Interviewer: The target is CoA pyrophosphatase from Gammaproteobacteria, with this sequence: MQLTPEKLQQALQSPKPPTADVANETSIEGLTPAGVLVPLIQRQVGQHYGYHLLLTRRAHHLKHHPGQISFPGGRHEEYDRDLAFTALRETYEEVGIKPSKIQILGQLPEHTTITNYLMTPFVGLVDHDYSLTLDQGEVAEAFEVPLSFIVNPANHSLQSAMFQGEKRYYYSIRYHDYNIWGATARILVELSKCLAPYTHSTTA

The starting minibinder is: MSLEEEVLKALLKFQKKLSADDYTKLIMILKRMVKEAKKGEEQYMIDIAKKMEKSDNEEIKKLVKVFEEGQFDKIKKIFE

The predicted pose of the binder on its target:
């Protein structure tokens, strides 16, 4: 069963939270709003159609999370009208894909990070003929992962580590030589859960 | 109103009038101009401002005038 853009939108539908005024109490707790793009590209492999996800590796000299696999994105700025625009602007800045090449289909649940961001992931459909221009100061590389690999729970490894005296759990997804973990892997697991009812192969 | 507030107000007006592609490109250009001003690379900023002066958009022309007048230190906080 093919997952059409319409089914993707349906899978991503949830009531939007009220305007930022209602969410200001969360921001008052010192969290910085951030928007990231979950970029999907339609790909044909033989006679089958599917999606790939575009991911980046952070430049190795960056202060936070050097060399980690992440989505394009960043903190909200006063010149951004909303977080969806933040995600689109950061994507253009980091990998050169123009906002006009991206159709936002919906969003995934927001979550907090250990660096005090409130991250909102936006799922976007990227024109299949997109081109990349990487900001070498921020992005070391960009690559695609088949969505079919991401949505397979067998590829999700639940790991644990001690953090500040507490055992913490996190997901790891290994694709070829890439280790996708932390906040990025969490977003991908959430996407997988969101899409599970629409794949028809696993829910009986 | 501070110059920072005036520039931000103008940017938000641009966001309503420009396509997302054009507005994002404007932001990228402004960030680069502020960065180069910190390095003392005034010729780069003058060259970019001259290219932007060819725009038909009156709000862009006003913004170019701010940069031609060398007021970068007063607005750099917006783009940090």
């Amino acid at each position: 069963m093919q997952l059409t853009p319409e089914k993707l939108q349906q899978a991503l539908q949830s009531p939007k939270p009220p305007t930022a005024d209602v969410a200001n109490e969360t921001s008052i707790e010192g969290l910085t709003p951030a928007g990231v793009l979950v970029p999907l590209i339609q790909r044909q492999v033989g006679q089958h159609y599917g999606y790939h996800l575009l991911l980046t590796r952070r430049a190795h000299h960056l202060k936070h999370h050097p060399g980690q696999i992440s989505f394009p994105g960043g903190r909200h700025e006063e010149y951004d009208r909303d977080l969806a625009f933040t995600a689109l602007r950061e994507t253009y800045e980091e990998v050169g894909i123009k906002p006009s090449k991206i159709q936002i289909l919906g969003q995934l649940p927001e979550h907090t990070t250990i660096t005090n961001y409130l991250m909102t992931p936006f799922v976007g459909l990227v024109d299949h003929d997109y081109s990349l221009t990487l900001d070498q100061g921020e992005v070391a590389e960009a690559f695609e992962v088949p969505l079919s690999f991401i949505v397979n729970p067998a590829n999700h490894s639940l790991q644990s580590a001690m953090f500040q005296g507490e055992k913490r759990y996190y997901y790891s997804i290994r694709y070829h030589d890439y280790n996708i973990w932390g906040a990025t892997a969490r977003i991908l697991v959430e996407l997988s859960k969101c899409l599970a009812p629409y794949t028809h192969s696993t829910t009986a | 109103m501070s110059l920072e507030e005036e520039v931000l107000k103008a940017l938000l007006k641009f966001q309503k009038k420009l396509s997302a592609d054009d507005y994002t490109k404007l932001i990228m250009i402004l960030k680069r101009m502020v960065k180069e001003a910190k390095k003392g690379e005034e010729q780069y900023m003058i060259d970019i401002a001259k290219k932007m002066e060819k725009s038909d958009n009156e709000e862009i022309k006003k913004l170019v005038k701010v940069f031609e007048e060398g007021q970068f230190d007063k607005i750099k906080k917006i783009f940090e």

Designer: The structures and binding effects here are computed rather than measured, and could be mistaken.

Interviewer: Would swapping the starting binder for its p.Lys25Glu variant improve our hit?

Designer: No, it's predicted to be a lateral change. The binder's Lys25, in helix 2, only grazes target Tyr92, while glutamate rests against that ring and hydrogen-bonds to it. The added contact brings no clear benefit, so the starting design remains the running best.

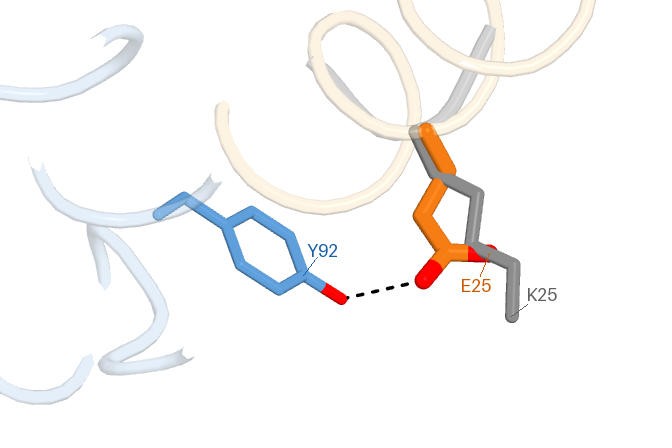
The p.Lys25Glu replacement beside target Tyr92, with the old side chain gray, the new one orange and target residues blue. Dashes in these pictures mark polar contacts in a single prediction; the description keeps to bonds found in a majority of the models.

Interviewer: Is p.Asp21Ile likely to harm binding?

Designer: Yes, it's predicted to be harmful. In binder helix 2, Asp21 touches target Lys98 and hydrogen-bonds to both the backbone and side chain of target Ser100. Isoleucine contacts the target's Lys98 and Pro99, but its hydrocarbon side chain cannot make those bonds, which probably explains the loss. Aspartate stays.

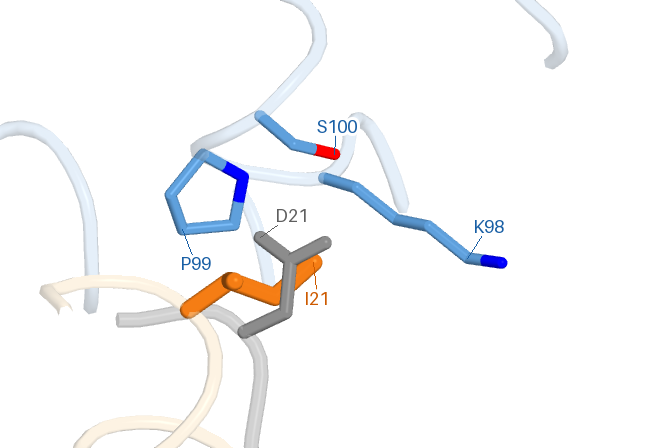
The p.Asp21Ile replacement with target Lys98, Pro99 and Ser100.

Interviewer: Does p.Leu8Gln with p.Asp21Ala disrupt association with the target?

Designer: Yes, predicted association is severely disrupted. Leu8, in binder helix 1, lies against target Glu78 and Tyr79, whereas glutamine offers only a hydrogen bond to Glu78. The binder's Ala21 loses the bonds to target Ser100 and scarcely reaches Pro99. Either replacement could be responsible, and neither is kept.

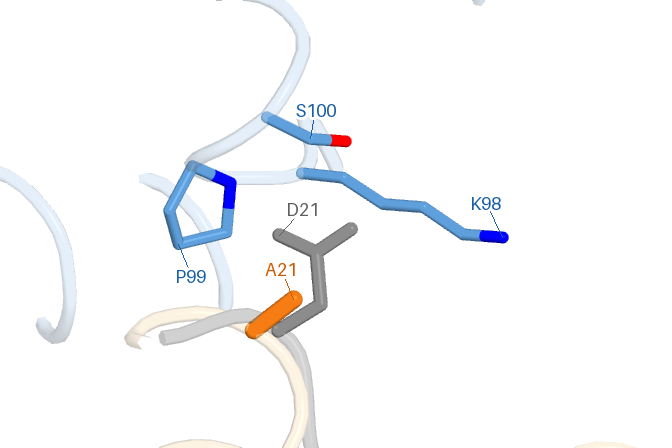
The p.Asp21Ala replacement with target Lys98, Pro99 and Ser100.

Interviewer: Would a design with p.Thr24Trp and p.Met28Phe improve on the running best?

Designer: No, it's a large predicted setback. In binder helix 2, Thr24 meets target Arg89 and Tyr92, and Met28 meets target Tyr92 and Glu93. Tryptophan instead reaches the target's Phe85, Leu88 and Pro99, and phenylalanine its Arg89, Tyr92 and Pro99. Contacts along binder helix 1 shift too, suggesting that the added bulk changes how the binder sits.

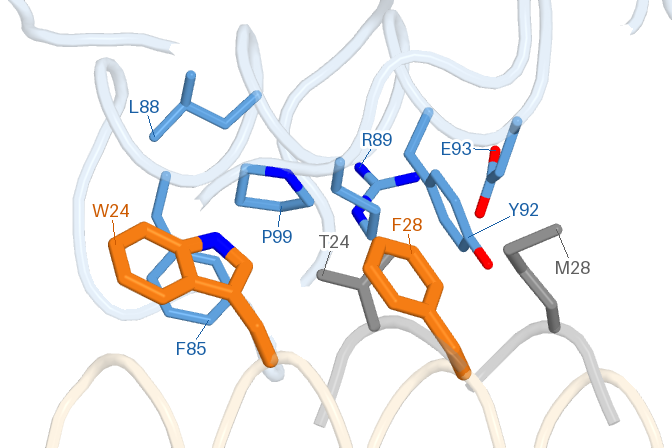
The p.Thr24Trp and p.Met28Phe replacements among target Phe85, Leu88, Arg89, Tyr92, Glu93 and Pro99.

Interviewer: Is p.Ile27Tyr likely to be harmful?

Designer: Yes, it's expected to be very harmful. Ile27, in binder helix 2, leans on target Tyr79. Tyrosine keeps that contact, adds target Phe85 and Arg89, and hydrogen-bonds to target Glu77 and Asp80. However, the binder's Leu8, Leu12 and Gln15 each lose a contact, so accommodating the ring may come at the expense of helix 1.

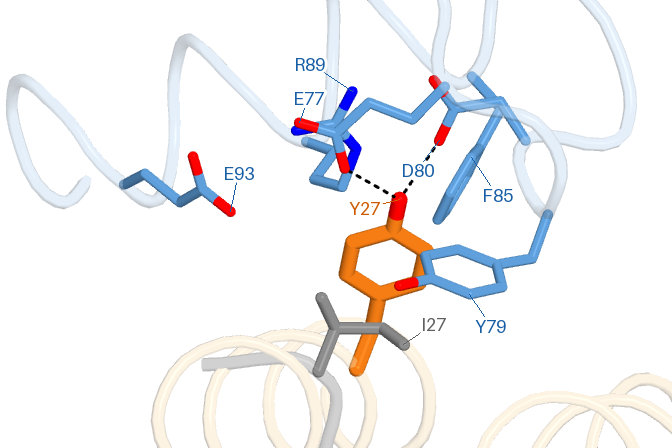
The p.Ile27Tyr replacement among target Glu77, Tyr79, Asp80, Phe85 and Arg89.

Interviewer: Does p.Thr24Trp alone disrupt association?

Designer: Yes, modelled association is badly disrupted. Threonine fits against target Arg89 and Tyr92, but the tryptophan cannot be placed reliably, so its contacts are unknown. This replacement does damage without any change at binder position 28, plausibly because position 24 has little spare room.

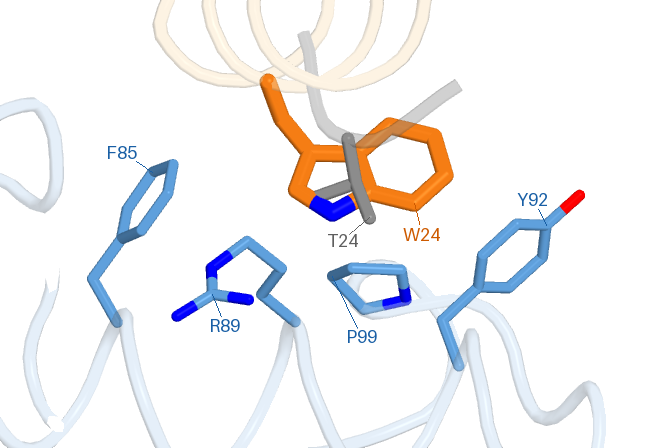
The p.Thr24Trp replacement with target Phe85, Arg89, Tyr92 and Pro99.

Interviewer: Would switching to p.Leu12Phe improve our hit?

Designer: No, the prediction is a lateral change. At this position in binder helix 1, leucine and phenylalanine both lie against target Tyr79. Either hydrophobic side chain seems adequate, and leucine stays.

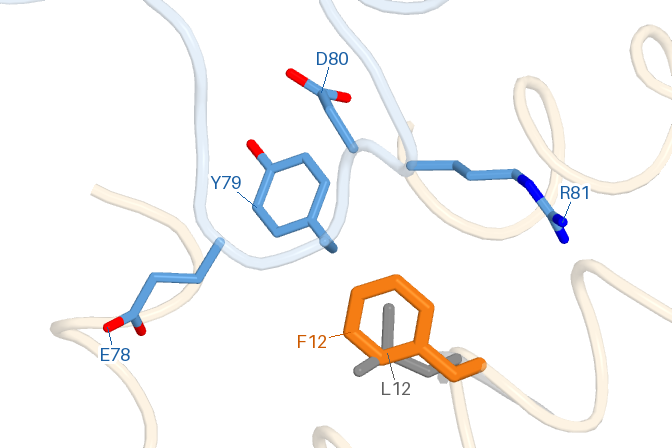
The p.Leu12Phe replacement beside target Glu78, Tyr79, Asp80 and Arg81.

Interviewer: Is p.Ala20Phe likely to hurt binding?

Designer: Yes, the predicted harm is large. Ala20, in binder helix 2, sets its methyl group against target Pro99. The phenylalanine has no dependable modelled position. A large, rigid ring may not fit there, though no contacts confirm that.

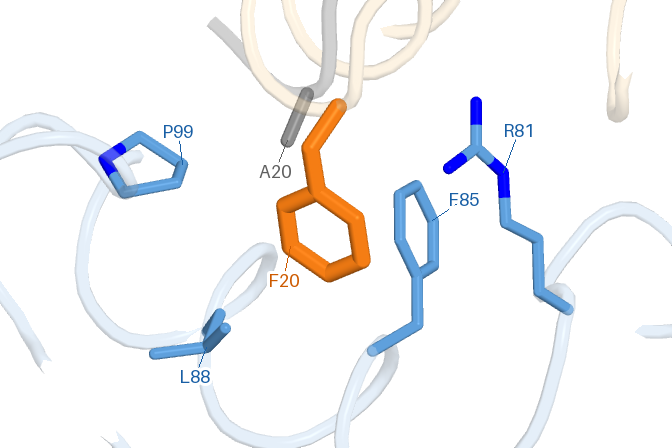
The p.Ala20Phe replacement with target Arg81, Phe85, Leu88 and Pro99.

Interviewer: Do p.Lys25Arg and p.Ile27Met together disrupt association?

Designer: Yes, association is predicted to weaken. Arginine gains packing and a hydrogen bond with target Tyr92, but brings its positive charge near target Lys98. Methionine keeps isoleucine's contact with target Tyr79 and adds Phe85 and Arg89, while binder Gln15 loses its bond to the backbone of target Arg81. Repulsion or altered packing could be responsible, and neither replacement is carried forward.

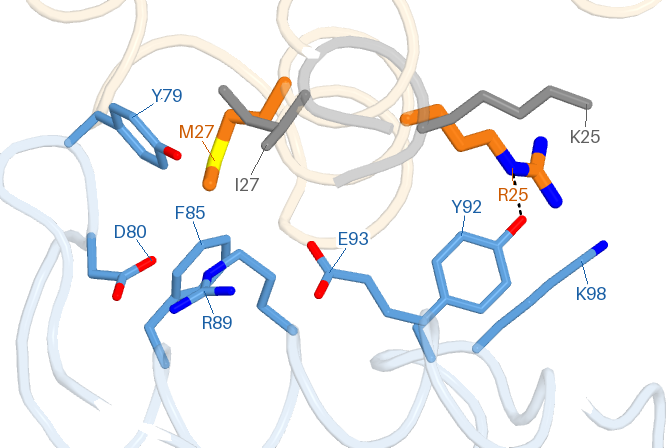
The p.Ile27Met and p.Lys25Arg replacements among target Tyr79, Phe85, Arg89, Tyr92 and Lys98.

Interviewer: Would p.Gln15Glu with p.Tyr23Val improve on the running best?

Designer: No, a major setback is predicted. The binder's Gln15, in helix 1, hydrogen-bonds to the target loop's backbone at Tyr79 and Arg81. Binder Tyr23, in helix 2, also bonds to that Tyr79 backbone and touches target Phe85. Neither new side chain can be located with confidence. Valine lacks tyrosine's reach and hydroxyl, and glutamate puts negative charge near an acidic loop, so either could contribute.

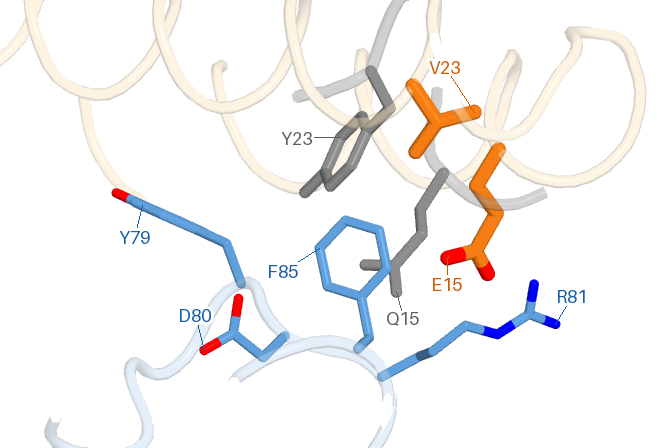
The p.Gln15Glu and p.Tyr23Val replacements with target Tyr79, Asp80, Arg81 and Phe85.

Interviewer: Is combining p.Leu11Ile with p.Ile27Tyr likely to be harmful?

Designer: Yes, predicted binding falls sharply. Leu11, in binder helix 1, just brushes target Tyr79, and isoleucine makes no lasting contact. The new tyrosine again extends beyond target Tyr79 to Phe85, Arg89 and Asp80, while binder Leu8, Gln15 and Ala20 lose contacts. Since p.Ile27Tyr is costly alone, it is the likelier cause.

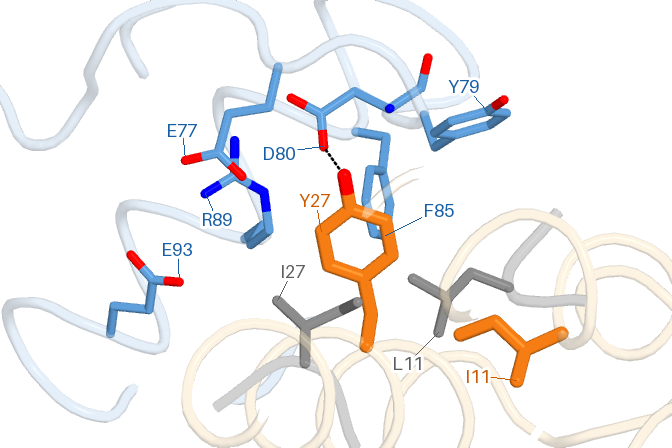
The p.Ile27Tyr and p.Leu11Ile replacements with target Tyr79, Asp80, Phe85 and Arg89.

Interviewer: Does p.Gln15Ser disrupt association?

Designer: No, predicted association is essentially unaffected. The shorter serine gives up glutamine's bonds to the target backbone and hardly reaches target Arg81, and binder Leu8 leaves target Tyr79. The contacts don't explain why this costs so little. The starting design is still the running best.

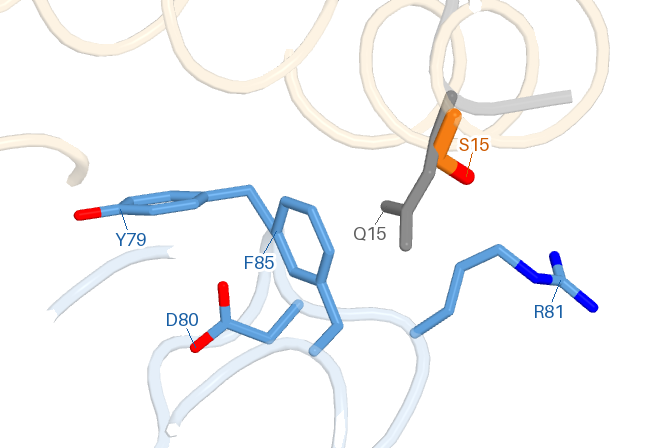
The p.Gln15Ser replacement beside target Tyr79, Asp80, Arg81 and Phe85.

Interviewer: Would swapping it for a design with p.Ala20Asn and p.Leu26Phe improve our hit?

Designer: Yes, it's a predicted improvement. Asparagine keeps alanine's contact with target Pro99 and adds target Phe85, which binder Gln15 now touches too. Binder position 26, also in helix 2, has no consistent target contact before or after. Asparagine offers the more direct explanation, but phenylalanine could act within the binder, so credit stays with the pair. Both enter the new running best.

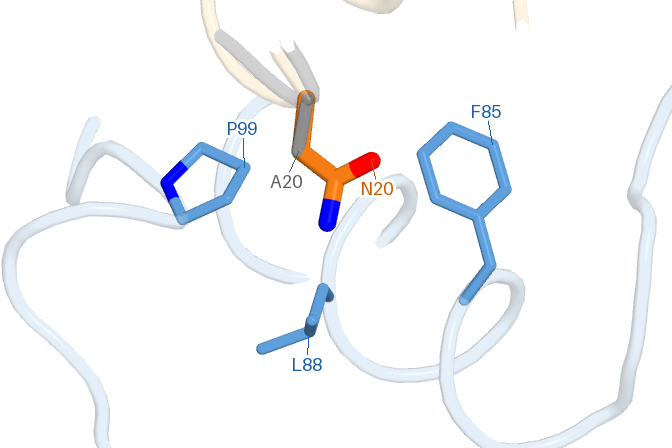
The p.Ala20Asn replacement with target Phe85, Leu88 and Pro99.

Interviewer: Is adding p.Gln15Arg likely to harm binding?

Designer: No, it's predicted to be beneficial. Glutamine here touches target Arg81 and Phe85 and bonds to the Arg81 backbone. Arginine lies along target Tyr79, Asp80 and Arg81, hydrogen-bonds to the Glu78 backbone, and bonds to Arg81 through its own backbone. The binder's Leu18, Asn20 and Tyr23 also engage target Arg81, although binder Leu12, Ile78 and Phe79 leave target Tyr79. A long, positive side chain plausibly suits this acidic loop. This design becomes the running best.

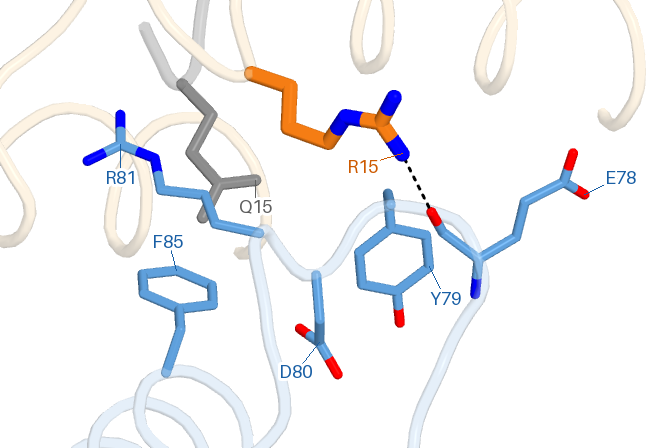
The p.Gln15Arg replacement with target Glu78, Tyr79, Asp80, Arg81 and Phe85.

Interviewer: Does p.Arg15Gln with p.Thr24Val disrupt association?

Designer: Yes, computed association drops steeply. Returning to glutamine loses the bond to target Glu78, and binder Leu18 and Tyr23 let go of target Arg81. Valine keeps threonine's contacts and adds target Phe85 and Pro99. Undoing the arginine gain probably explains part of the drop, and exchanging threonine's hydroxyl for a methyl may add to it. Neither is kept.

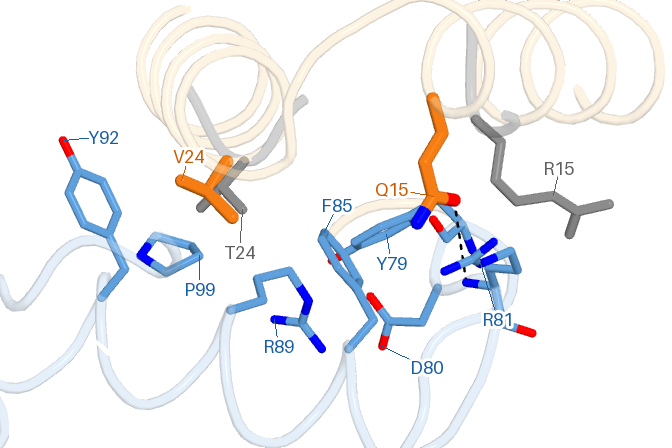
The p.Arg15Gln and p.Thr24Val replacements among target Tyr79, Arg81, Phe85, Arg89, Tyr92 and Pro99.

Interviewer: Would p.Tyr23Gln with p.Lys25Glu improve on the running best?

Designer: No, that's a large predicted setback. Glutamine still touches target Phe85, but trades tyrosine's bond to the target Tyr79 backbone for one to Arg81. Binder Arg15 also loses much of its hold on the loop. Glutamate bonds to target Tyr92 and removes a positive charge near target Lys98. Because p.Lys25Glu alone is neutral in the starting design, losing the tyrosine is the likelier cause.

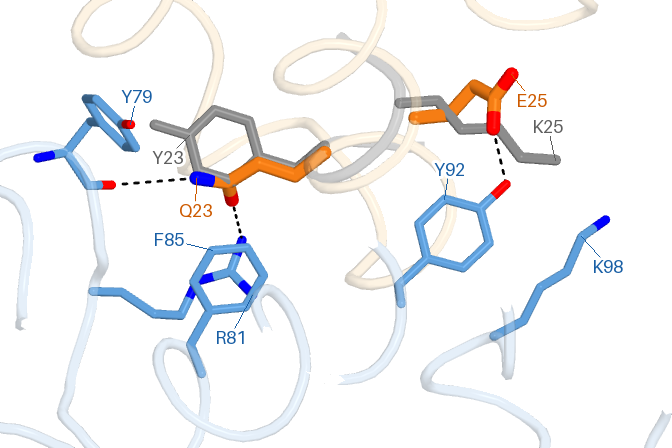
The p.Tyr23Gln and p.Lys25Glu replacements with target Tyr79, Arg81, Phe85, Tyr92 and Lys98.

Interviewer: Is p.Asp21Trp likely to be harmful?

Designer: Yes, severe harm is predicted. Aspartate hydrogen-bonds to target Ser100, while tryptophan's placement is too uncertain to interpret. Like isoleucine and alanine, it lacks a side-chain oxygen to accept those bonds, which may be the shared problem.

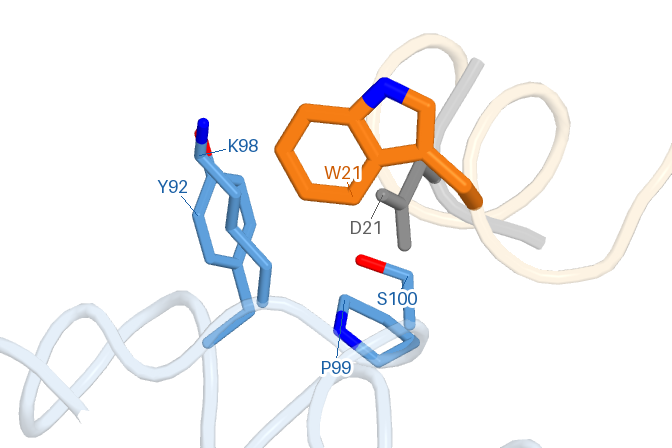
The p.Asp21Trp replacement with target Tyr92, Lys98, Pro99 and Ser100.

Interviewer: Which design comes out best overall?

Designer: The one carrying p.Gln15Arg, p.Ala20Asn and p.Leu26Phe. It is predicted to bind far better than the start, with a confidently modelled interface. Its sequence is: MSLEEEVLKALLKFRKKLSNDDYTKFIMILKRMVKEAKKGEEQYMIDIAKKMEKSDNEEIKKLVKVFEEGQFDKIKKIFE

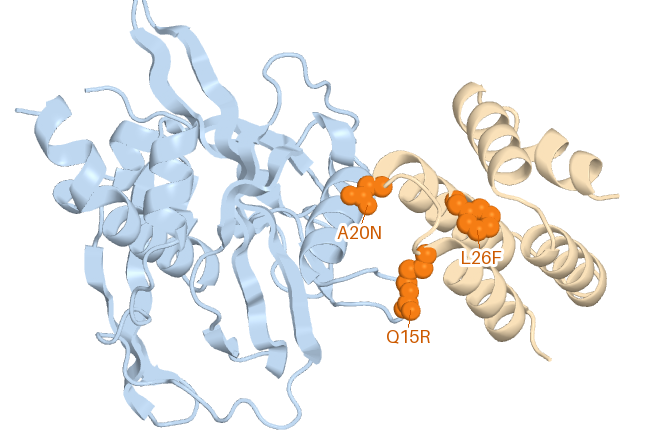
The whole final complex, with the target pale blue, the binder pale orange and side chains that differ from the start as orange spheres.

Interviewer: What does this target want from a binder?

Designer: The predictions favor covering the target's loop from Glu78 to Arg81 and the helical surface around Phe85, Arg89, Tyr92, Pro99 and Ser100. On the binder, that means a long, positive arginine at 15 and a hydrogen-bonding tyrosine at 23 for the loop, with aspartate at 21 for target Ser100. They also favor a modest, polar asparagine at 20, seen only alongside phenylalanine at 26.

Around these, the favored binder keeps aliphatic Leu8 and Ile27 against target Tyr79, compact Thr24 and flexible Met28 against target Tyr92, and Lys31 in a salt bridge with target Glu93, though that lysine is never varied. Binder positions 12 and 25 tolerate some change. The predictions argue against large rings at 20, 24 and 27, nonpolar replacements at 21, and probably shortening Tyr23. Extra contacts at one position are no guarantee of a gain, especially when the binder loses its hold elsewhere.